Reading a minibinder interface on a HipA-family protein

The surface covered by the binder is a patch of β-strands and adjoining loops, where exposed hydrophobic side chains lie among charged ones. It belongs to a Microvirga protein containing HipA N-terminal subdomain 1, and the sequence here may be just one domain of it. All structures and binding outcomes below are computed predictions, and none comes from an assay.

Target sequence: MTYSLTKLAIGSYDLWLDGKIIGSVVKGGSKDAPIWIAELLVNAPKQLPSPFTRAEYEFTTLGEVRKWLGLPVDSES

Starting binder: QSVIERFAETKDGRAPYVWMARFMRDMKEKGKKIKSPDEFLKLFGGYIKEKRKEGEISDEQLRSMLKIMKEERETLSEIINELFEFFQ

Here is the predicted structure of the unmutated complex.
């Protein structure tokens, strides 16, 4: 299973698993305290793919999202 | 702070932004040009109703986004114009 992120628009990415969009990663919070939200689509696989154990996670940086998904870490705030 | 960042501070704002961006990408892939924020919102309403029928959004998400389209039209128009620039 291989995740990838592709830029969707400003501060937002589509989350792909094995060639299919399963969710998004979106920047939120304030400029001084940004957060990144990884969220699965409502129709994501019923057995959630690792590392997801719930539909939504918050991270401090995009790099933390990438590390959590097993992707190369780049700071792209 | 950009209008997008302010709107995305809540879950209620993040959902319409993400779906509007996906809508805009899908329209660009089809070669369709949307000429105004008003046209965008009219077509976007149909798009999210189709996504509900396809199971990609819930009834609650659809109702929330439709409410925001009525109550936050000026803010959404600003976001739509930023999406026009990003995709065009």
């Amino acid at each position: 299973m291989t995740y990838s992120l592709t830029k969707l628009a400003i501060g937002s990415y589509d989350l792909w698993l094995d060639g299919k969009i399963i969710g998004s990663v979106v920047k939120g919070g304030s400029k001084d305290a940004p957060i990144w939200i990884a969220e699965l689509l409502v129709n994501a696989p019923k057995q959630l793919p690792s590392p997801f154990t719930r539909a939504e996670y918050e991270f401090t940086t995009l790099g933390e999202v990438r590390k959590w998904l097993g992707l190369p870490v780049d700071s792209e705030s | 702070q950009s209008v997008i960042e302010r709107f995305a501070e809540t879950k209620d704002g993040r959902a319409p932004y993400v779906w509007m961006a996906r809508f805009m990408r899908d329209m660009k892939e089809k070669g369709k040009k949307i000429k105004s924020p008003d046209e965008f919102l009219k077509l976007f309403g149909g798009y999210i109703k189709e996504k509900r029928k396809e199971g990609e959004i819930s009834d609650e998400q659809l109702r929330s986004m439709l409410k925001i389209m009525k109550e936050e039209r000026e803010t959404l128009s600003e976001i739509i114009n930023e999406l026009f620039e990003f995709f065009q």

The binder is a helical protein of 88 residues that meets the target mainly through helix 2, with further contacts from helices 1 and 5. Each mutant is compared with the parent sequence, meaning the best design so far. Swaps are always in the binder.

1. It would seem that Y17→W with R22→I leaves predicted affinity far lower. In the parent sequence, helix 2's Y17 hydrogen-bonds to the backbone of target I10, while R22 rests on target L8, pairs with target D14 and hydrogen-bonds to the target's G23 backbone. Tryptophan lacks the hydroxyl and isoleucine the charge. The mutant has no reliable docked arrangement, and either swap could be responsible.

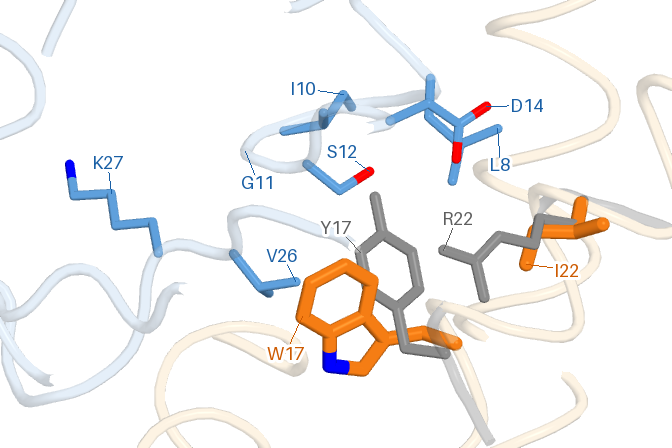
Y17→W and R22→I overlaid on the parent's pose near target L8, I10 and D14, with old side chains gray, new ones orange and target residues blue. Throughout, dashed lines are the polar contacts of just the one model drawn; the text counts only contacts that most of the models share.

2. F86→L, in helix 5, is predicted to disfavor binding. The phenylalanine lies against target A9 and I10, whereas leucine reaches only A9. The salt bridge from binder E5 to target K27 also disappears. A broad ring probably covers this hydrophobic spot better than a smaller branched chain.

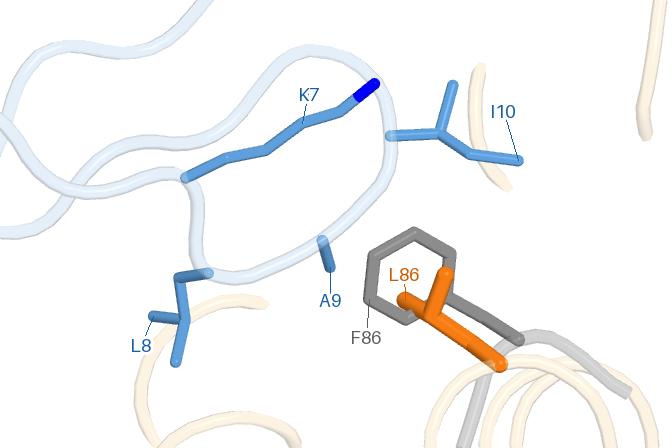
F86→L beside target K7, L8, A9 and I10.

3. In silico, affinity declines steeply with A21→W and R22→N. Both helix 2 positions originally sit on target L8, and no dependable pose emerges for the mutant. Tryptophan may crowd a space that fits alanine, while the short, neutral asparagine cannot form a salt bridge to target D14. Their effects cannot be separated.

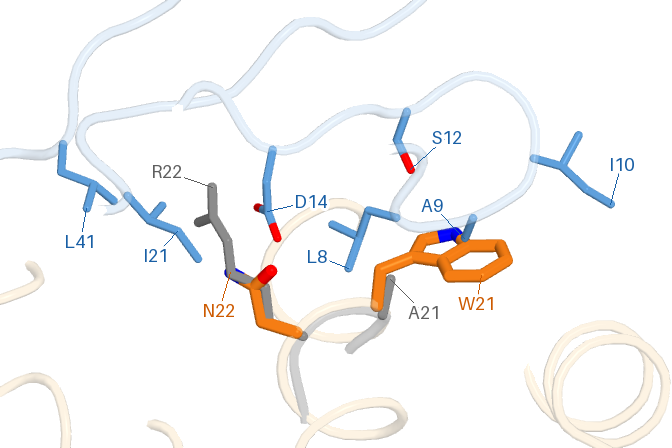
A21→W and R22→N overlaid on the parent's pose near target L8, I10 and D14.

4. If E71→D is introduced, binding is expected to stay about the same. Neither acid makes lasting contact with the target from this helix 4 position. The link between binder E5 and target K27 drops out again, which suggests it contributes little. The parent sequence is retained.

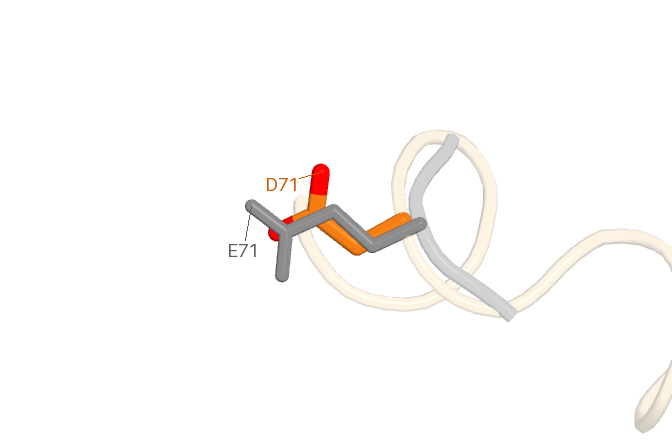
E71→D, with no target residue near enough to draw.

5. It would seem that I4→L with P16→A leaves predicted affinity higher. Leucine in helix 1 touches target I10 just as isoleucine does, and position 16 stays clear of the target. Binder V18 picks up target S24, while binder E5 and E9 let go of target K27 and G29. These contacts explain little, but alanine may steady helix 2, since proline lacks the amide hydrogen used in helical hydrogen bonding. Both swaps enter the parent sequence.

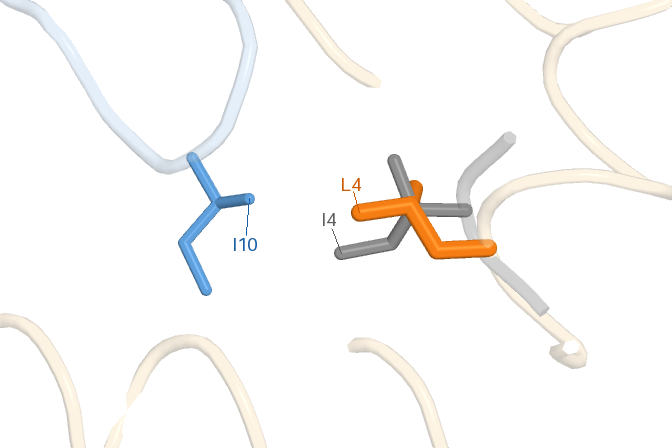
I4→L next to target I10.

6. The pairing of R25→H and S58→M strongly disfavors binding in the prediction. Histidine gives up the salt bridge that R25 makes from helix 2 to target D14, while the loop methionine settles against target V42, which serine only grazes. Binder K11 and W19 also lose target E56 and L41, despite new polar contacts from binder Q1 and R14. Losing the charge at 25 is a plausible cause, though it is not tested alone.

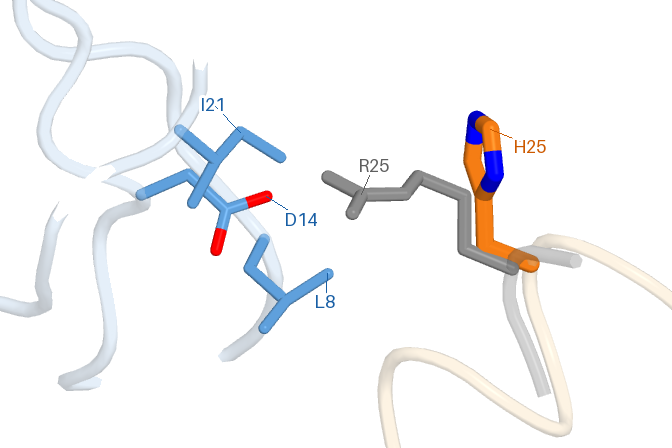
R25→H near target L8, D14 and I21.

7. In silico, the A16→P mutant's affinity falls below that of the parent sequence. Position 16 still has no persistent target contact, yet binder L4 loses target I10 and binder V18 shifts from target S24 to V26. Because this reverses just one swap from mutant 5, it supports a benefit from alanine itself, probably through the shape of helix 2.

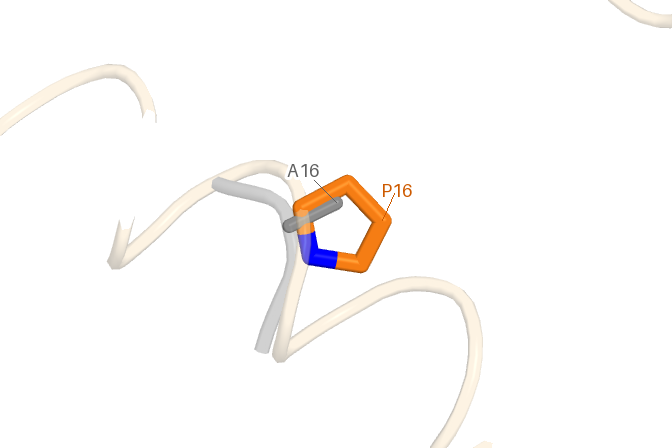
A16→P, with no target residue within drawing range.

8. If R14→K and I57→Y are introduced, binding is predicted to weaken sharply. Lysine in helix 2 keeps arginine's packing against target V26 and I37, and loop position 57 only brushes target V42 either way. Elsewhere, binder Y17 and V18 gain packing, but binder K11 loses target E39 and binder F86 loses target K7. The contacts at the swapped positions do not explain so large a drop.

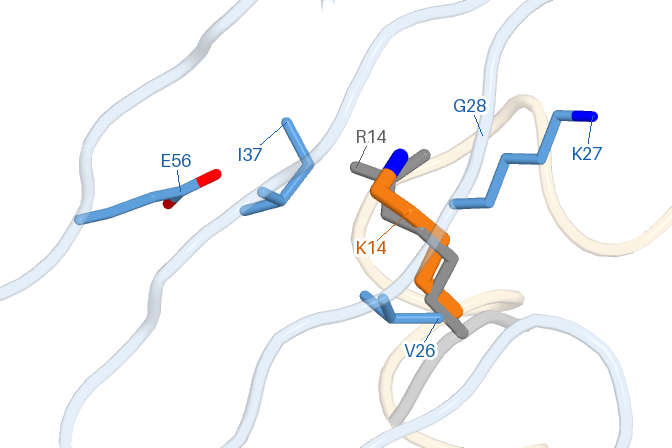
R14→K among target V26, I37 and E56.

9. It would seem that V18→L with R25→N leaves computed affinity much lower. In helix 2, leucine extends valine's contact with target S24 to include V26. Asparagine lies on target L8 but forfeits the salt bridge to target D14, and binder K11 parts from target E39. As in mutant 6, added packing may be poor compensation for the lost charge pair, although the leucine could also be at fault.

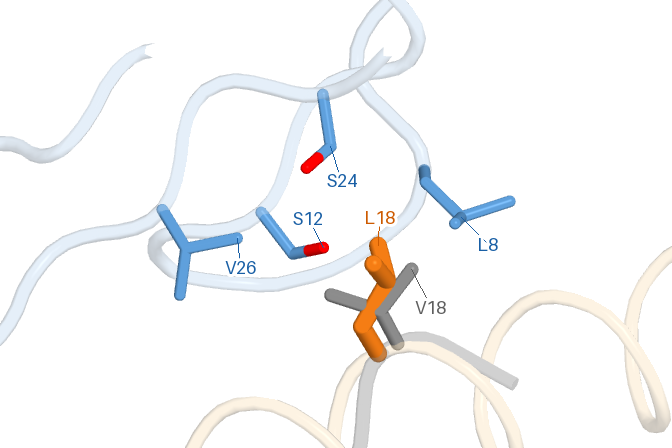
V18→L near target L8, S12, S24 and V26.

10. Combining A15→D with F86→Y is predicted to favor binding. Tyrosine keeps a ring on target A9 and I10 but lacks the contacts with target K7 and L8 that phenylalanine makes in the current parent. Aspartate, replacing a helix 2 alanine with no stable contact, lands near target E39, where like charges should repel. Binder V18 moves from target S24 to V26. The contacts offer no clear reason for the gain, and neither swap can be credited alone. Both are carried forward.

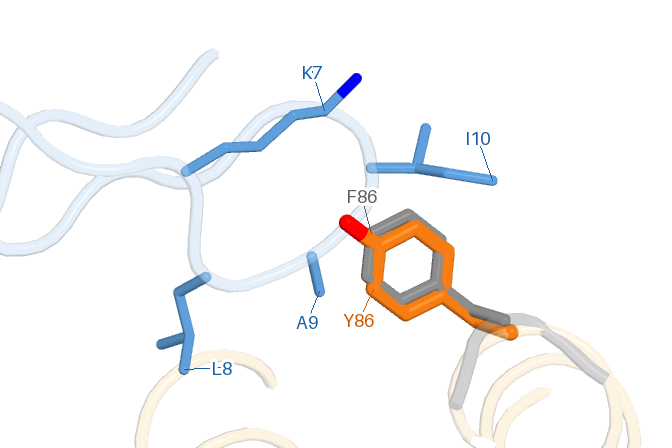
F86→Y against target K7, L8, A9 and I10.

11. In silico, affinity declines with Q1→Y and E56→S. At the binder's N-terminus, tyrosine leans on target K31, whereas glutamine only skims target S30. Binder loop position 56 stays at the fringe of target L41, V42 and N43. The added contact brings no net benefit, and the cause of the loss is unclear.

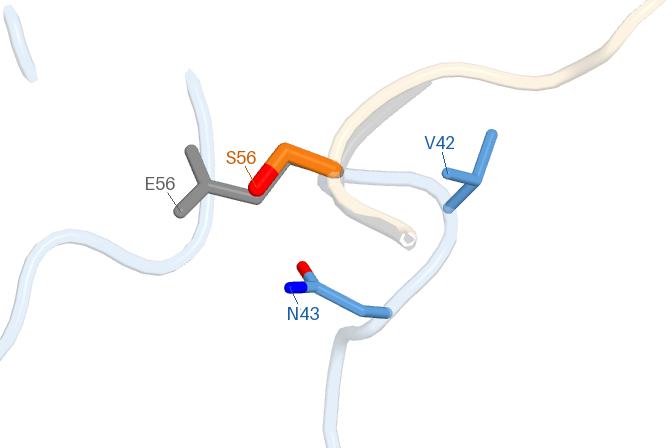
Binder swap E56→S near target V42 and N43.

12. If Q1→E and F87→Q are introduced, modelled binding weakens. The glancing contact at position 1 moves from target S30 to K31. In helix 5, F87 lightly touches target L8 and A9, and glutamine only L8, while binder Y86 spreads onto target K7 and L8. A polar residue may suit this greasy edge less well, but the evidence is thin.

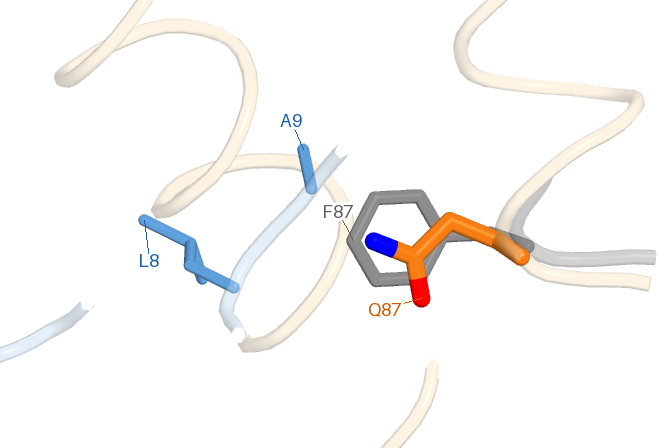
F87→Q beside target L8 and A9.

13. It would seem that A8→R leaves predicted affinity higher. Alanine in helix 1 scarcely reaches target K27, G28 and G29. Arginine spans the gap and hydrogen-bonds to the backbone of target I10 and K27. Its long chain and hydrogen-bond donors suit exposed carbonyl oxygens, which likely explains the gain from this single swap. R8 joins the parent sequence.

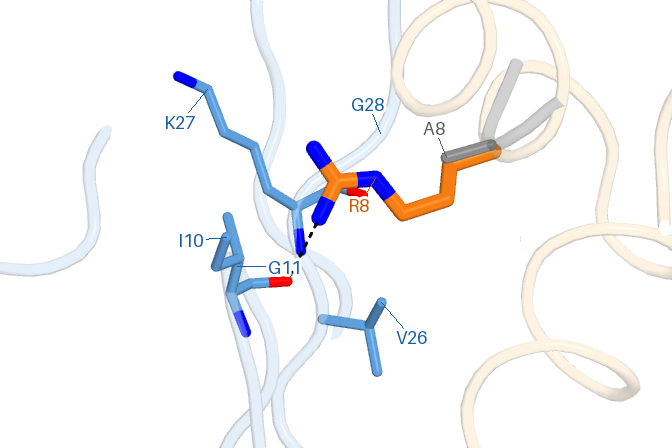
A8→R near target I10, G11, K27 and G28.

14. Together, R8→I and Y86→K heavily disfavor predicted binding. Isoleucine cannot offer side-chain hydrogen bonds and merely grazes target K27 and G28. Lysine abandons the ring's packing on target A9 and I10, keeping only faint contact with target L8 and A9. Binder F87 settles onto target L8 without rescuing the mutant. Mutants 2 and 13 suggest that both losses matter.

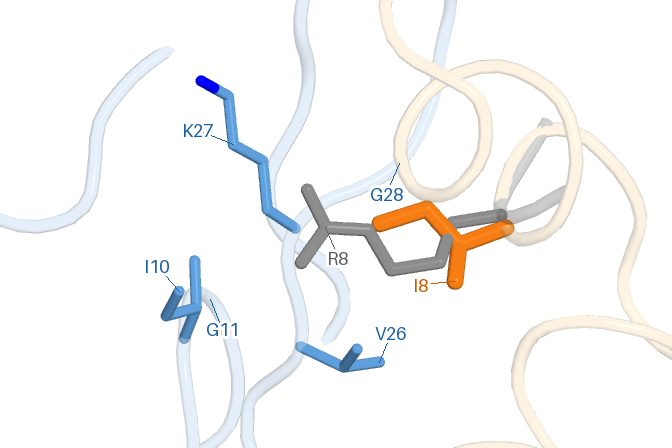
R8→I near target I10, G11, K27 and G28.

15. In silico, the mutant with R8→K and I57→Y falls far below the parent sequence in affinity. Lysine preserves the hydrogen bonds to the backbone of target I10 and K27, tyrosine loses isoleucine's slight touch on target V42, and binder Y17 gains target A9. None of this accounts for the drop. I57→Y also appears in mutant 8 and may disturb the binder's own fold, but both times an arginine becomes lysine too.

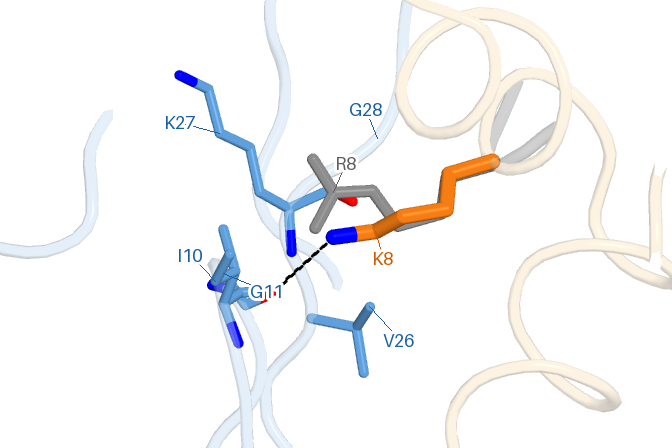
R8→K near target I10, G11, K27 and G28.

16. If R14→S is introduced, binding is expected to weaken greatly. Serine still touches target V26 but no longer reaches I37. Binder R8 trades its hydrogen bond to target K27 for one to target G11, and binder E9 and K11 gain some packing. This single swap suggests that arginine's long chain is needed to cover both hydrophobic residues, with its charge perhaps helping near target E39 and E56.

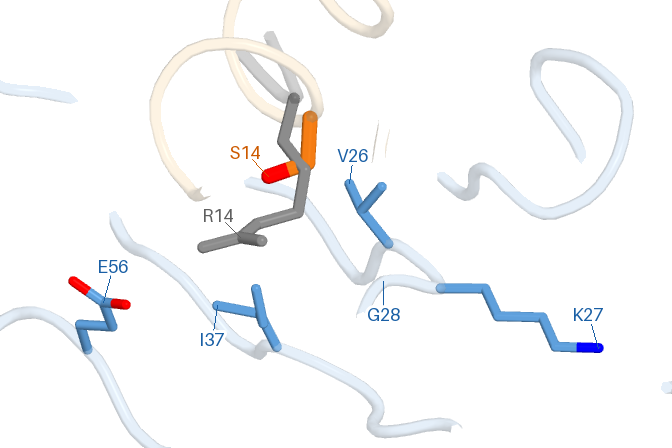
R14→S among target V26, I37 and E56.

The best design overall is mutant 13, which carries I4→L, A8→R, A15→D, P16→A and F86→Y. It is predicted to bind far better than the starting binder, with a confidently modelled interface.

Final binder: QSVLERFRETKDGRDAYVWMARFMRDMKEKGKKIKSPDEFLKLFGGYIKEKRKEGEISDEQLRSMLKIMKEERETLSEIINELFEYFQ

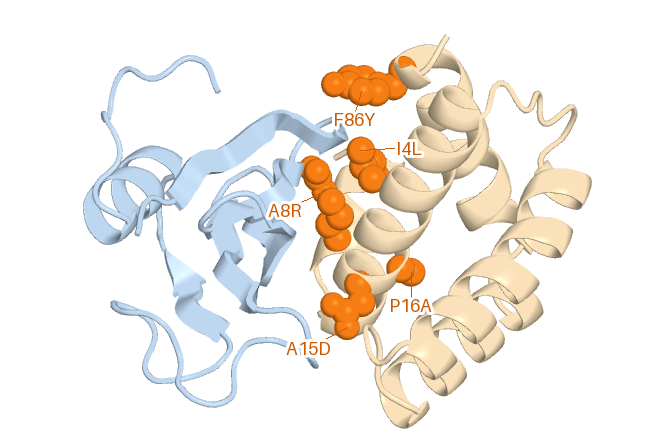
The final complex, with the target pale blue, the binder pale orange and side chains that differ from the start as orange spheres.

For this target, the predictions favor a helix laid across the strands, with arginines that combine packing and polar bonds. Binder R14 covers target V26 and I37, while binder R22 and R25 lie over target L8 and pair with target D14. Position 14 has the most direct support, since 22 and 25 change only alongside other swaps. Binder V18, W19 and A21 add packing on target V26, L41 and L8, respectively, and binder K11 pairs with target E39 and E56.

Around target I10, the favored arrangement has backbone hydrogen bonds from binder R8 and Y17, an aliphatic side chain at binder position 4 and an aromatic ring at 86. Alanine is preferred to proline at binder position 16. Binder D15 is tolerated, without evidence that it helps by itself.

The predictions argue against shortening or neutralizing the interface arginines and against giving up the ring at 86. They also advise caution with bulk at binder position 21, tyrosine at 57 and lysine as a stand-in for arginine, though none of these is tested alone.